Engineer: The target is a Knr4/Smi1-like domain-containing protein from Gammaproteobacteria.

Target sequence: MKYKYVARVNIEDVHGIEKHFNVILPDDYKTVLPVLNRGKPSKDQLDISNRLECVVDYFINLSLVIQISKDINQENFIAVASDPFGNYYGYLKESNHISPIYFWDHEVNKFTKCSNSFSDFIKLLY

Starting nanobody: QVQLQESGGGLVQAGGSLRLSCAASGNIDDNYLMGWYRQAPGKERELVASILGGDTTRYADSVKGRFTISRDNAKNTVYLQMNSLKPEDTAVYYCAATRLRRYSGVWIPVLGSHYWGQGTQVTVSS

Computed backbone of the complex, before any changes:
């Protein structure tokens, strides 16, 4: 897996997200941020239970995570990746376990579980 | 504000073709995500195809290779060309429009700018 356009990680953004959402971000996501923050993956397709050939456009720059949550009016959603159509992949805070990654379809306002963790989400990319 | 009107539905034999049109009352530009959805009796509404700009498209798996979405901004109209129709394509087809904005490398849906048409019936007989 290769990533293009990776942006520098600012640790203050990590702390800001954790404080804003009152969560601890999973370690499997935090440890790989220096490699993929804002990055475009070379393998960008995945299949989810009701939707084949979904696309990841960019992983989300940490500096945007809080603003995206506000702009899309999803206060408990912590975006980690985008698609090219205004949809997002991310964590849902109200889950008892914030490790699963969900796909948010903005047109029908539905969440669909993609994987049990960020590491598993990356393994789905082909 | 955008109002959407679908046309071109009807009865067709399996293997036949139809072309749906969606006329918009407001100016739609390349920042509008235009889409076709369908709903068969007893099923949830599902994405058929969407287009952002002139060439960024997405198709449901069940229609790939058979259906083509296109747009003509001069006519303020979006089309769905449906070829090799099957009885399982029988549904009410809805046009949708969402205004997006570009922000720091991602697309963000503009709240309150999501519009649906009233639908057009497509019936495919065996």
């Amino acid at each position: 897996m290769k990533y293009k356009y990776v942006a520098r990680v600012n640790i203050e953004d990590v702390h800001g997200i954790e404080k804003h959402f009152n969560v601890i971000l999973p370690d499997d996501y935090k440890t790989v941020l220096p490699v993929l923050n804002r990055g475009k993956p070379s393998k960008d397709q995945l299949d989810i239970s009701n939707r084949l050939e979904c696309v990841v456009d960019y992983f989300i720059n940490l500096s945007l995570v809080i603003q995206i949550s506000k702009d899309i009016n999803q206060e408990n959603f912590i975006a980690v990746a985008s698609d090219p159509f205004g949809n997002y992949y991310g964590y849902l805070k109200e889950s008892n376990h914030i490790s699963p990654i969900y796909f948010w379809d903005h047109e029908v306002n539905k969440f669909t579980k993609c994987s049990n963790s960020f590491s598993d989400f990356i393994k789905l990319l082909y | 504000q955008v109002q959407l009107q679908e046309s071109g539905g009807g009865l067709v034999q399996a293997g036949g073709s139809l072309r749906l049109s969606c006329a918009a009352s407001g100016n739609i530009d390349d920042n509008y995500l235009m889409g076709w959805y369908r709903q068969a009796p007893g099923k949830e509404r599902e994405l058929v195809a969407s287009i952002l700009g002139g060439d960024t498209t997405r198709y449901a798996d069940s229609v790939k290779g058979r259906f083509t979405i296109s747009r003509d901004n001069a006519k303020n109209t979006v089309y769905l060309q449906m070829n090799s129709l099957k009885p399982e394509d029988t549904a009410v087809y809805y046009c949708a429009a969402t205004r997006l904005r570009r922000y720091s490398g991602v697309w963000i849906p503009v709240l309150g700018s999501h519009y649906w048409g009233q639908g057009t019936q497509v019936t495919v007989s065996s």

Analyst: All structures and binding outcomes here are computed, not measured.

Engineer: What do S104G and H114N, both in the binder's CDR3, do?

Analyst: They are predicted to improve binding, giving a new running best. With each chain numbered sequentially, binder Ser104 rests against target Leu64, and binder His114 hydrogen-bonds to the backbone of target Glu107. Both replacements only graze those partners, but binder Arg58 gains a salt bridge to target Asp83, which may outweigh the losses.

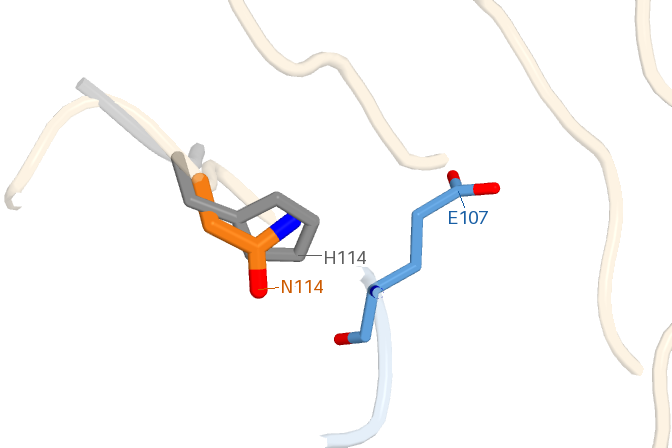
H114N beside target Glu107, with the old side chain gray, the new one orange and the target blue. The close-ups each come from a single predicted structure, whose polar contacts are dashed; the description keeps to bonds found in a majority of the models.

Engineer: What about adding S50A, T56I and R58N in CDR2, with T98S in CDR3?

Analyst: Predicted affinity is lower, so the running best stands. Binder positions 56 and 58 still meet target Phe85, but neutral Asn58 loses the salt bridge. Ser98 trades packing against target His106 for a hydrogen bond to target Glu107, while binder Tyr37 loses its own bond to that glutamate.

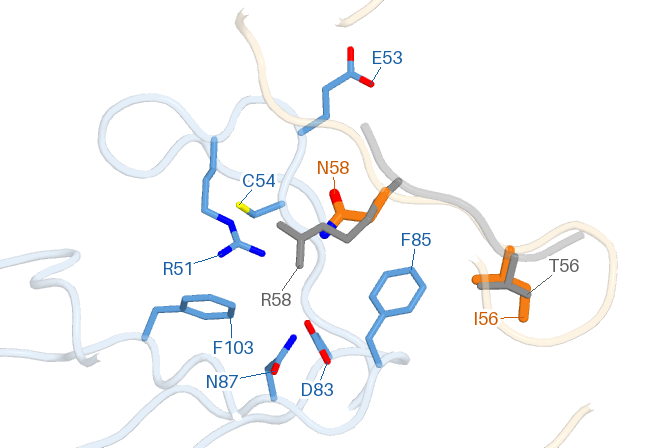
R58N and T56I near target Arg51, Asp83 and Phe85.

Engineer: And L52F in CDR2 with G105P in CDR3?

Analyst: The modelled interface improves, and both carry forward. Binder Phe52 turns a glancing contact with target Phe85 into packing, and Pro105 settles against target Arg38 and Tyr58. Nearby binder residues gain contacts with target Ile68, Asp71 and Tyr88, so proline may stiffen the loop in a useful shape.

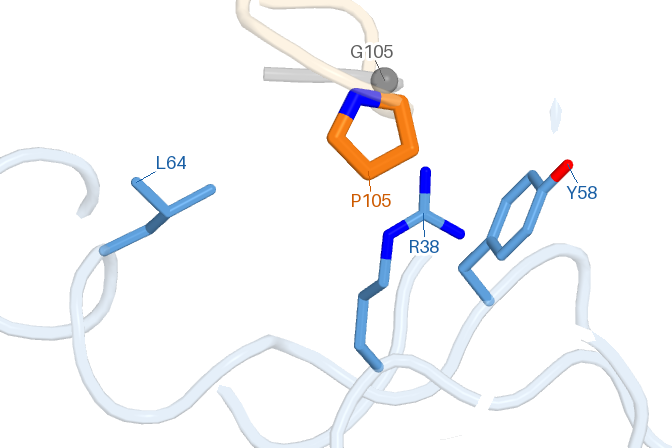
G105P with target Arg38, Tyr58 and Leu64.

Engineer: How do L33F in CDR1 and P109T in CDR3 fare?

Analyst: The calculation strongly disfavors them. In the running best, Leu33 lies against target Phe85 and Glu107, while Pro109 nestles among target Ile72, Gly86, Trp104 and His106. Extra bulk or polarity may spoil these fits, but the design has no reliable pose to inspect.

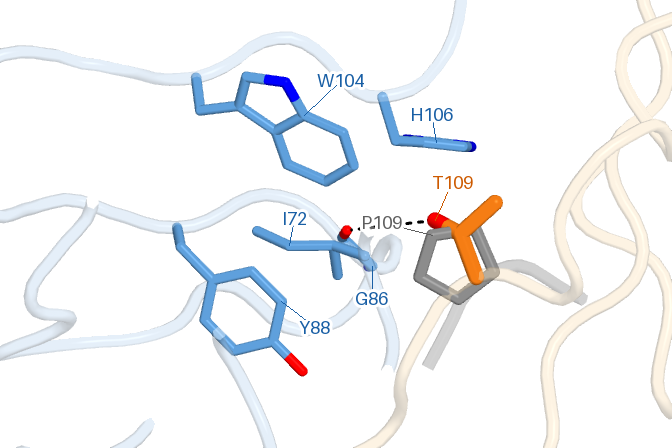
P109T among target Ile72, Gly86, Trp104 and His106.

Engineer: What if the reversion F52L accompanies R101Q in CDR3?

Analyst: Predicted affinity is much lower, and neither is kept. Binder Leu52 only brushes target Pro84 and Phe85, and uncharged Gln101 loses the salt bridge to target Asp71. Other CDR3 contacts go too, suggesting that the arginine anchors the loop.

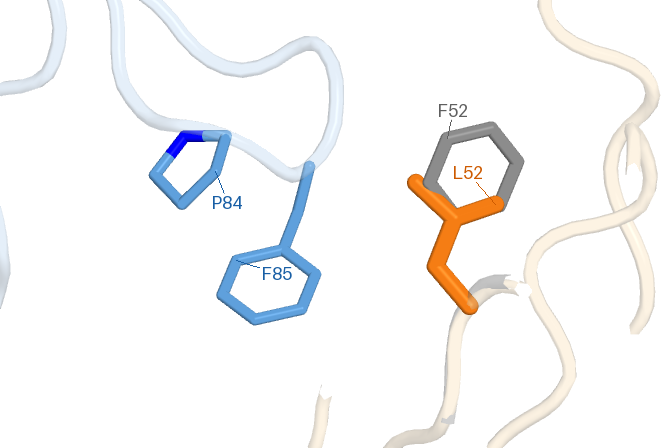
F52L beside target Pro84 and Phe85.

Engineer: What comes of Y103F and I108V in CDR3?

Analyst: Predicted binding is essentially unchanged, so the running best stays. Binder Phe103 covers target Leu64, Gln67 and Ile68 as tyrosine does, suggesting that the hydroxyl matters little. The shorter Val108 draws back from target Asp71 and Ile72 without an evident net cost.

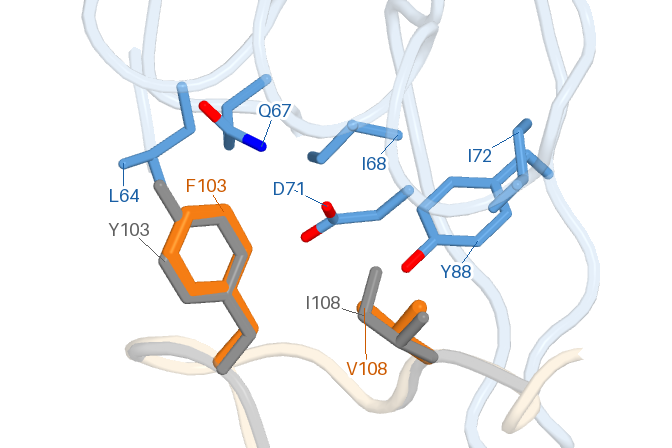
Y103F and I108V along target Leu64, Gln67, Ile68, Asp71 and Ile72.

Engineer: How about F52L and G54I in CDR2, with G104S and N114K in CDR3?

Analyst: This design is favored by the calculation and becomes the running best. Binder Lys114 and framework Tyr37 hydrogen-bond to the backbone of target Glu107, and binder Leu47 packs against that residue. Binder Arg58 leaves target Asp83 and now pairs with Asp105 and Glu107. Leu52 gives up packing, and Ile54 and Ser104 make no lasting target contact, so the gain plausibly arises around the glutamate, though no substitution is isolated.

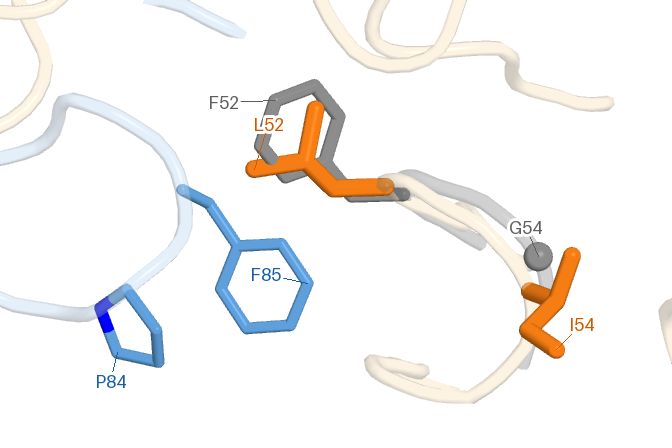
F52L and G54I with target Pro84 and Phe85.

Engineer: From there, what do L33Y and P105M do?

Analyst: They are predicted to destabilize the complex greatly. Both retain the old packing partners, and binder Tyr33 adds target His106. However, binder Tyr37 and Leu47 lose their hold on target Glu107, and Arg58 its bridge to target Asp105. The larger side chains may push this patch out of register.

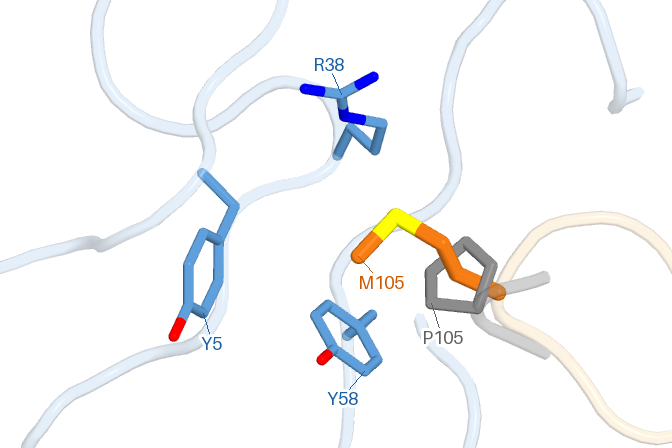
P105M with target Tyr5, Arg38 and Tyr58.

Engineer: And T56N, R58H, P105R and I108Y together?

Analyst: Predicted affinity is far lower than for the running best. No dependable pose emerges, so explanations are tentative. Histidine probably cannot maintain binder Arg58's salt bridges, and Arg105 would bring positive charge beside target Arg38.

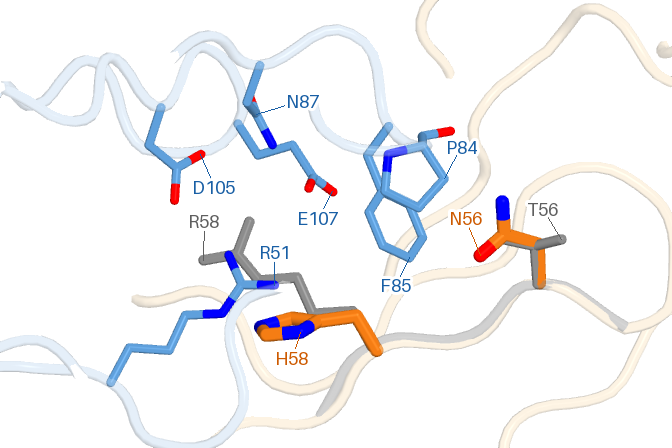
R58H and T56N laid onto the earlier design's pose, near target Arg51, Phe85, Asp105 and Glu107.

Engineer: What happens with L52F and R58M?

Analyst: The modelled interface deteriorates sharply, so both are dropped. Both new side chains lie against target Phe85, but methionine cannot form salt bridges with target Asp105 and Glu107. The binder's Tyr37 and Leu47 contacts with that glutamate also vanish. Hydrophobic packing seems a poor exchange for this network.

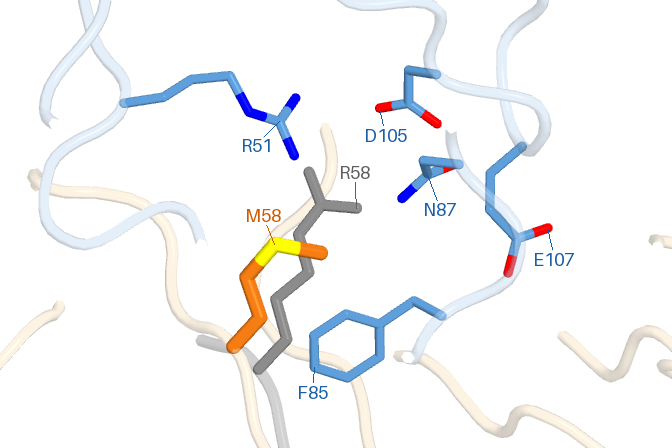
R58M with target Arg51, Phe85, Asp105 and Glu107.

Engineer: And R58M paired with R101V?

Analyst: That pair is predicted to impair binding and is not kept. Binder Met58 preserves packing against target Arg51 and Phe85, while Val101 has no stable partner. The salt bridges to target Asp71, Asp105 and Glu107 are gone, which likely explains the decline.

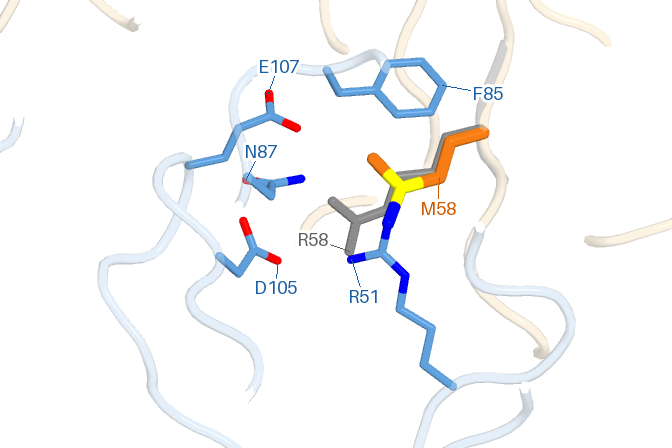
R58M among target Arg51, Phe85, Asn87, Asp105 and Glu107.

Engineer: What about R58M with S104G, P105G and L111P in CDR3?

Analyst: The design is heavily disfavored by the calculation. The binder shifts, placing Met58 against target Val9 and Pro34 and the new glycines in backbone hydrogen bonds with target Ser42. Pro111 loses leucine's packing against target Ile72 and Asn73. Lost charge and altered loop flexibility may together undo the original fit.

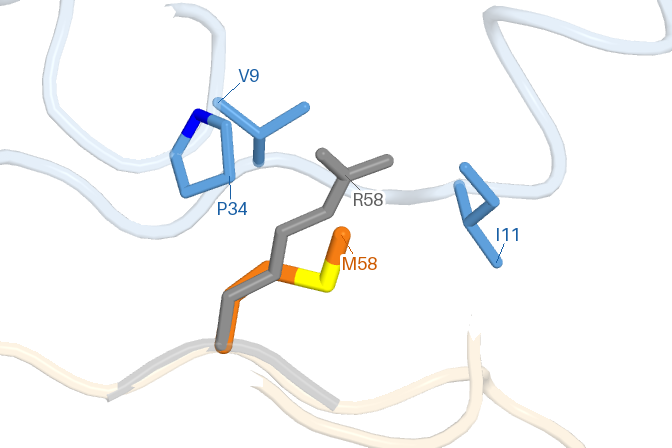
R58M near target Val9, Ile11 and Pro34, with the old binder laid onto the new pose.

Engineer: How does a design with P105Y and P109D compare?

Analyst: It is predicted to impair binding severely. Binder Tyr105 adds hydrogen bonds to the backbone of target Phe59 and Asn61. Asp109 bonds to target His106 but abandons Ile72, Gly86 and Trp104, and the binder's grip on target Asp105 and Glu107 loosens. A carboxylate probably suits proline's largely nonpolar niche poorly.

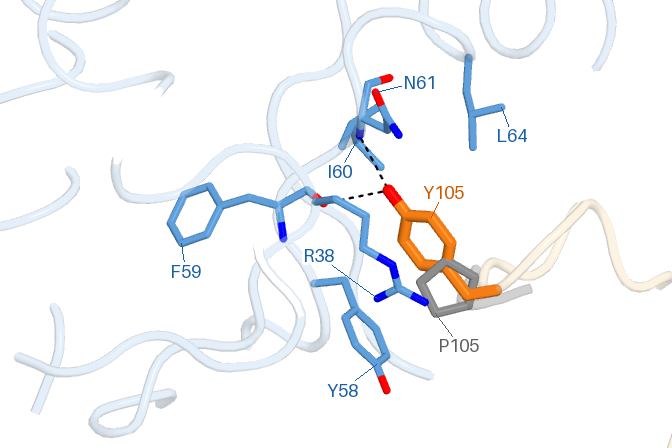
P105Y with target Arg38, Tyr58, Phe59, Asn61 and Leu64.

Engineer: What do the smaller residues of L33A and P105G give?

Analyst: Much lower predicted affinity, with no trustworthy pose. Trimming these side chains would presumably remove packing against target Phe85 and Glu107 at one site and Arg38 and Tyr58 at the other, while glycine may loosen CDR3.

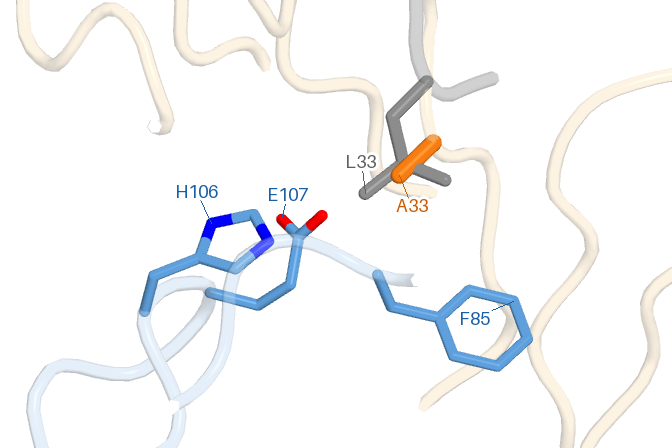
L33A with target Phe85, His106 and Glu107.

Engineer: And L33H with P105E?

Analyst: The modelled interface deteriorates greatly. Binder His33 hydrogen-bonds to target His106 and Glu107, and Glu105 forms a salt bridge with target Arg38. Yet binder Tyr37, Leu47 and Arg58 lose the same contacts as with L33Y and P105M. The new polar bonds may not repay those losses and the cost of shedding water.

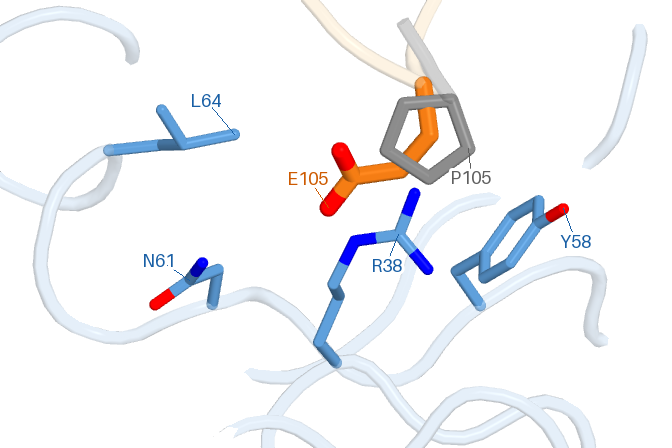
P105E with target Arg38, Tyr58, Asn61 and Leu64.

Engineer: What is the effect of P109N and L111F?

Analyst: They are predicted to destabilize the complex substantially, leaving the running best in place. The binder cannot be placed with confidence. Both original residues touch target Ile72, where a polar amide and a bulkier ring may fit badly.

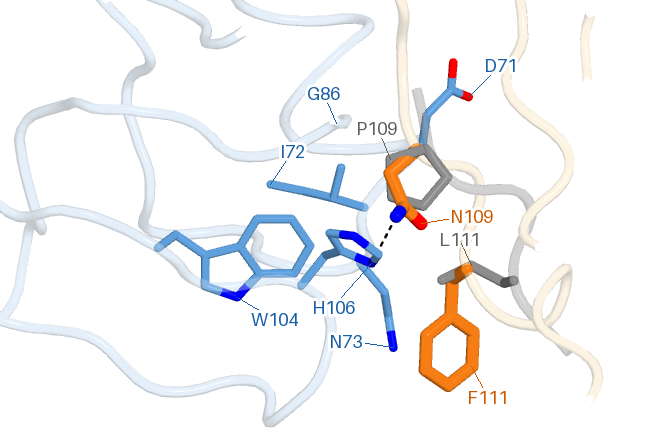
P109N and L111F near target Ile72, Asn73, Trp104 and His106.

Engineer: Which design is best overall?

Analyst: The one made by F52L, G54I, G104S and N114K. After the reversions, it differs from the start by G54I, G105P and H114K. Its predicted affinity is far higher than the starting nanobody's, and its interface is confidently modelled.

Final sequence: QVQLQESGGGLVQAGGSLRLSCAASGNIDDNYLMGWYRQAPGKERELVASILGIDTTRYADSVKGRFTISRDNAKNTVYLQMNSLKPEDTAVYYCAATRLRRYSPVWIPVLGSKYWGQGTQVTVSS

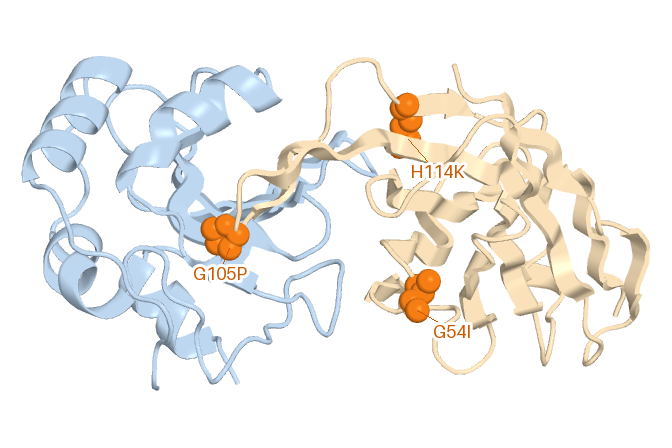
The final complex, with the target pale blue, the binder pale orange and side chains differing from the start as orange spheres.

Engineer: What does this target want from a binder?

Analyst: The predictions favor positive side chains facing its acidic residues: binder Arg58 at target Asp105 and Glu107, Arg101 at target Asp71, and the unvaried framework Lys64 at target Glu53. They also favor surrounding target Glu107 with hydrogen bonds from binder Tyr37, Ser50 and Lys114 and packing from Leu47.

Compact nonpolar binder residues supply much of the remaining fit: Leu33 against target Phe85, Pro105 against target Arg38 and Tyr58, and Pro109 and Leu111 around target Ile72. Binder positions 52, 103, 104 and 108 appear more tolerant.

Since substitutions always come in groups, these individual preferences are inferences. Taken together, the predictions argue against neutralizing the arginines, resizing Leu33, replacing either proline, or gaining local contacts at the expense of the network around target Glu107.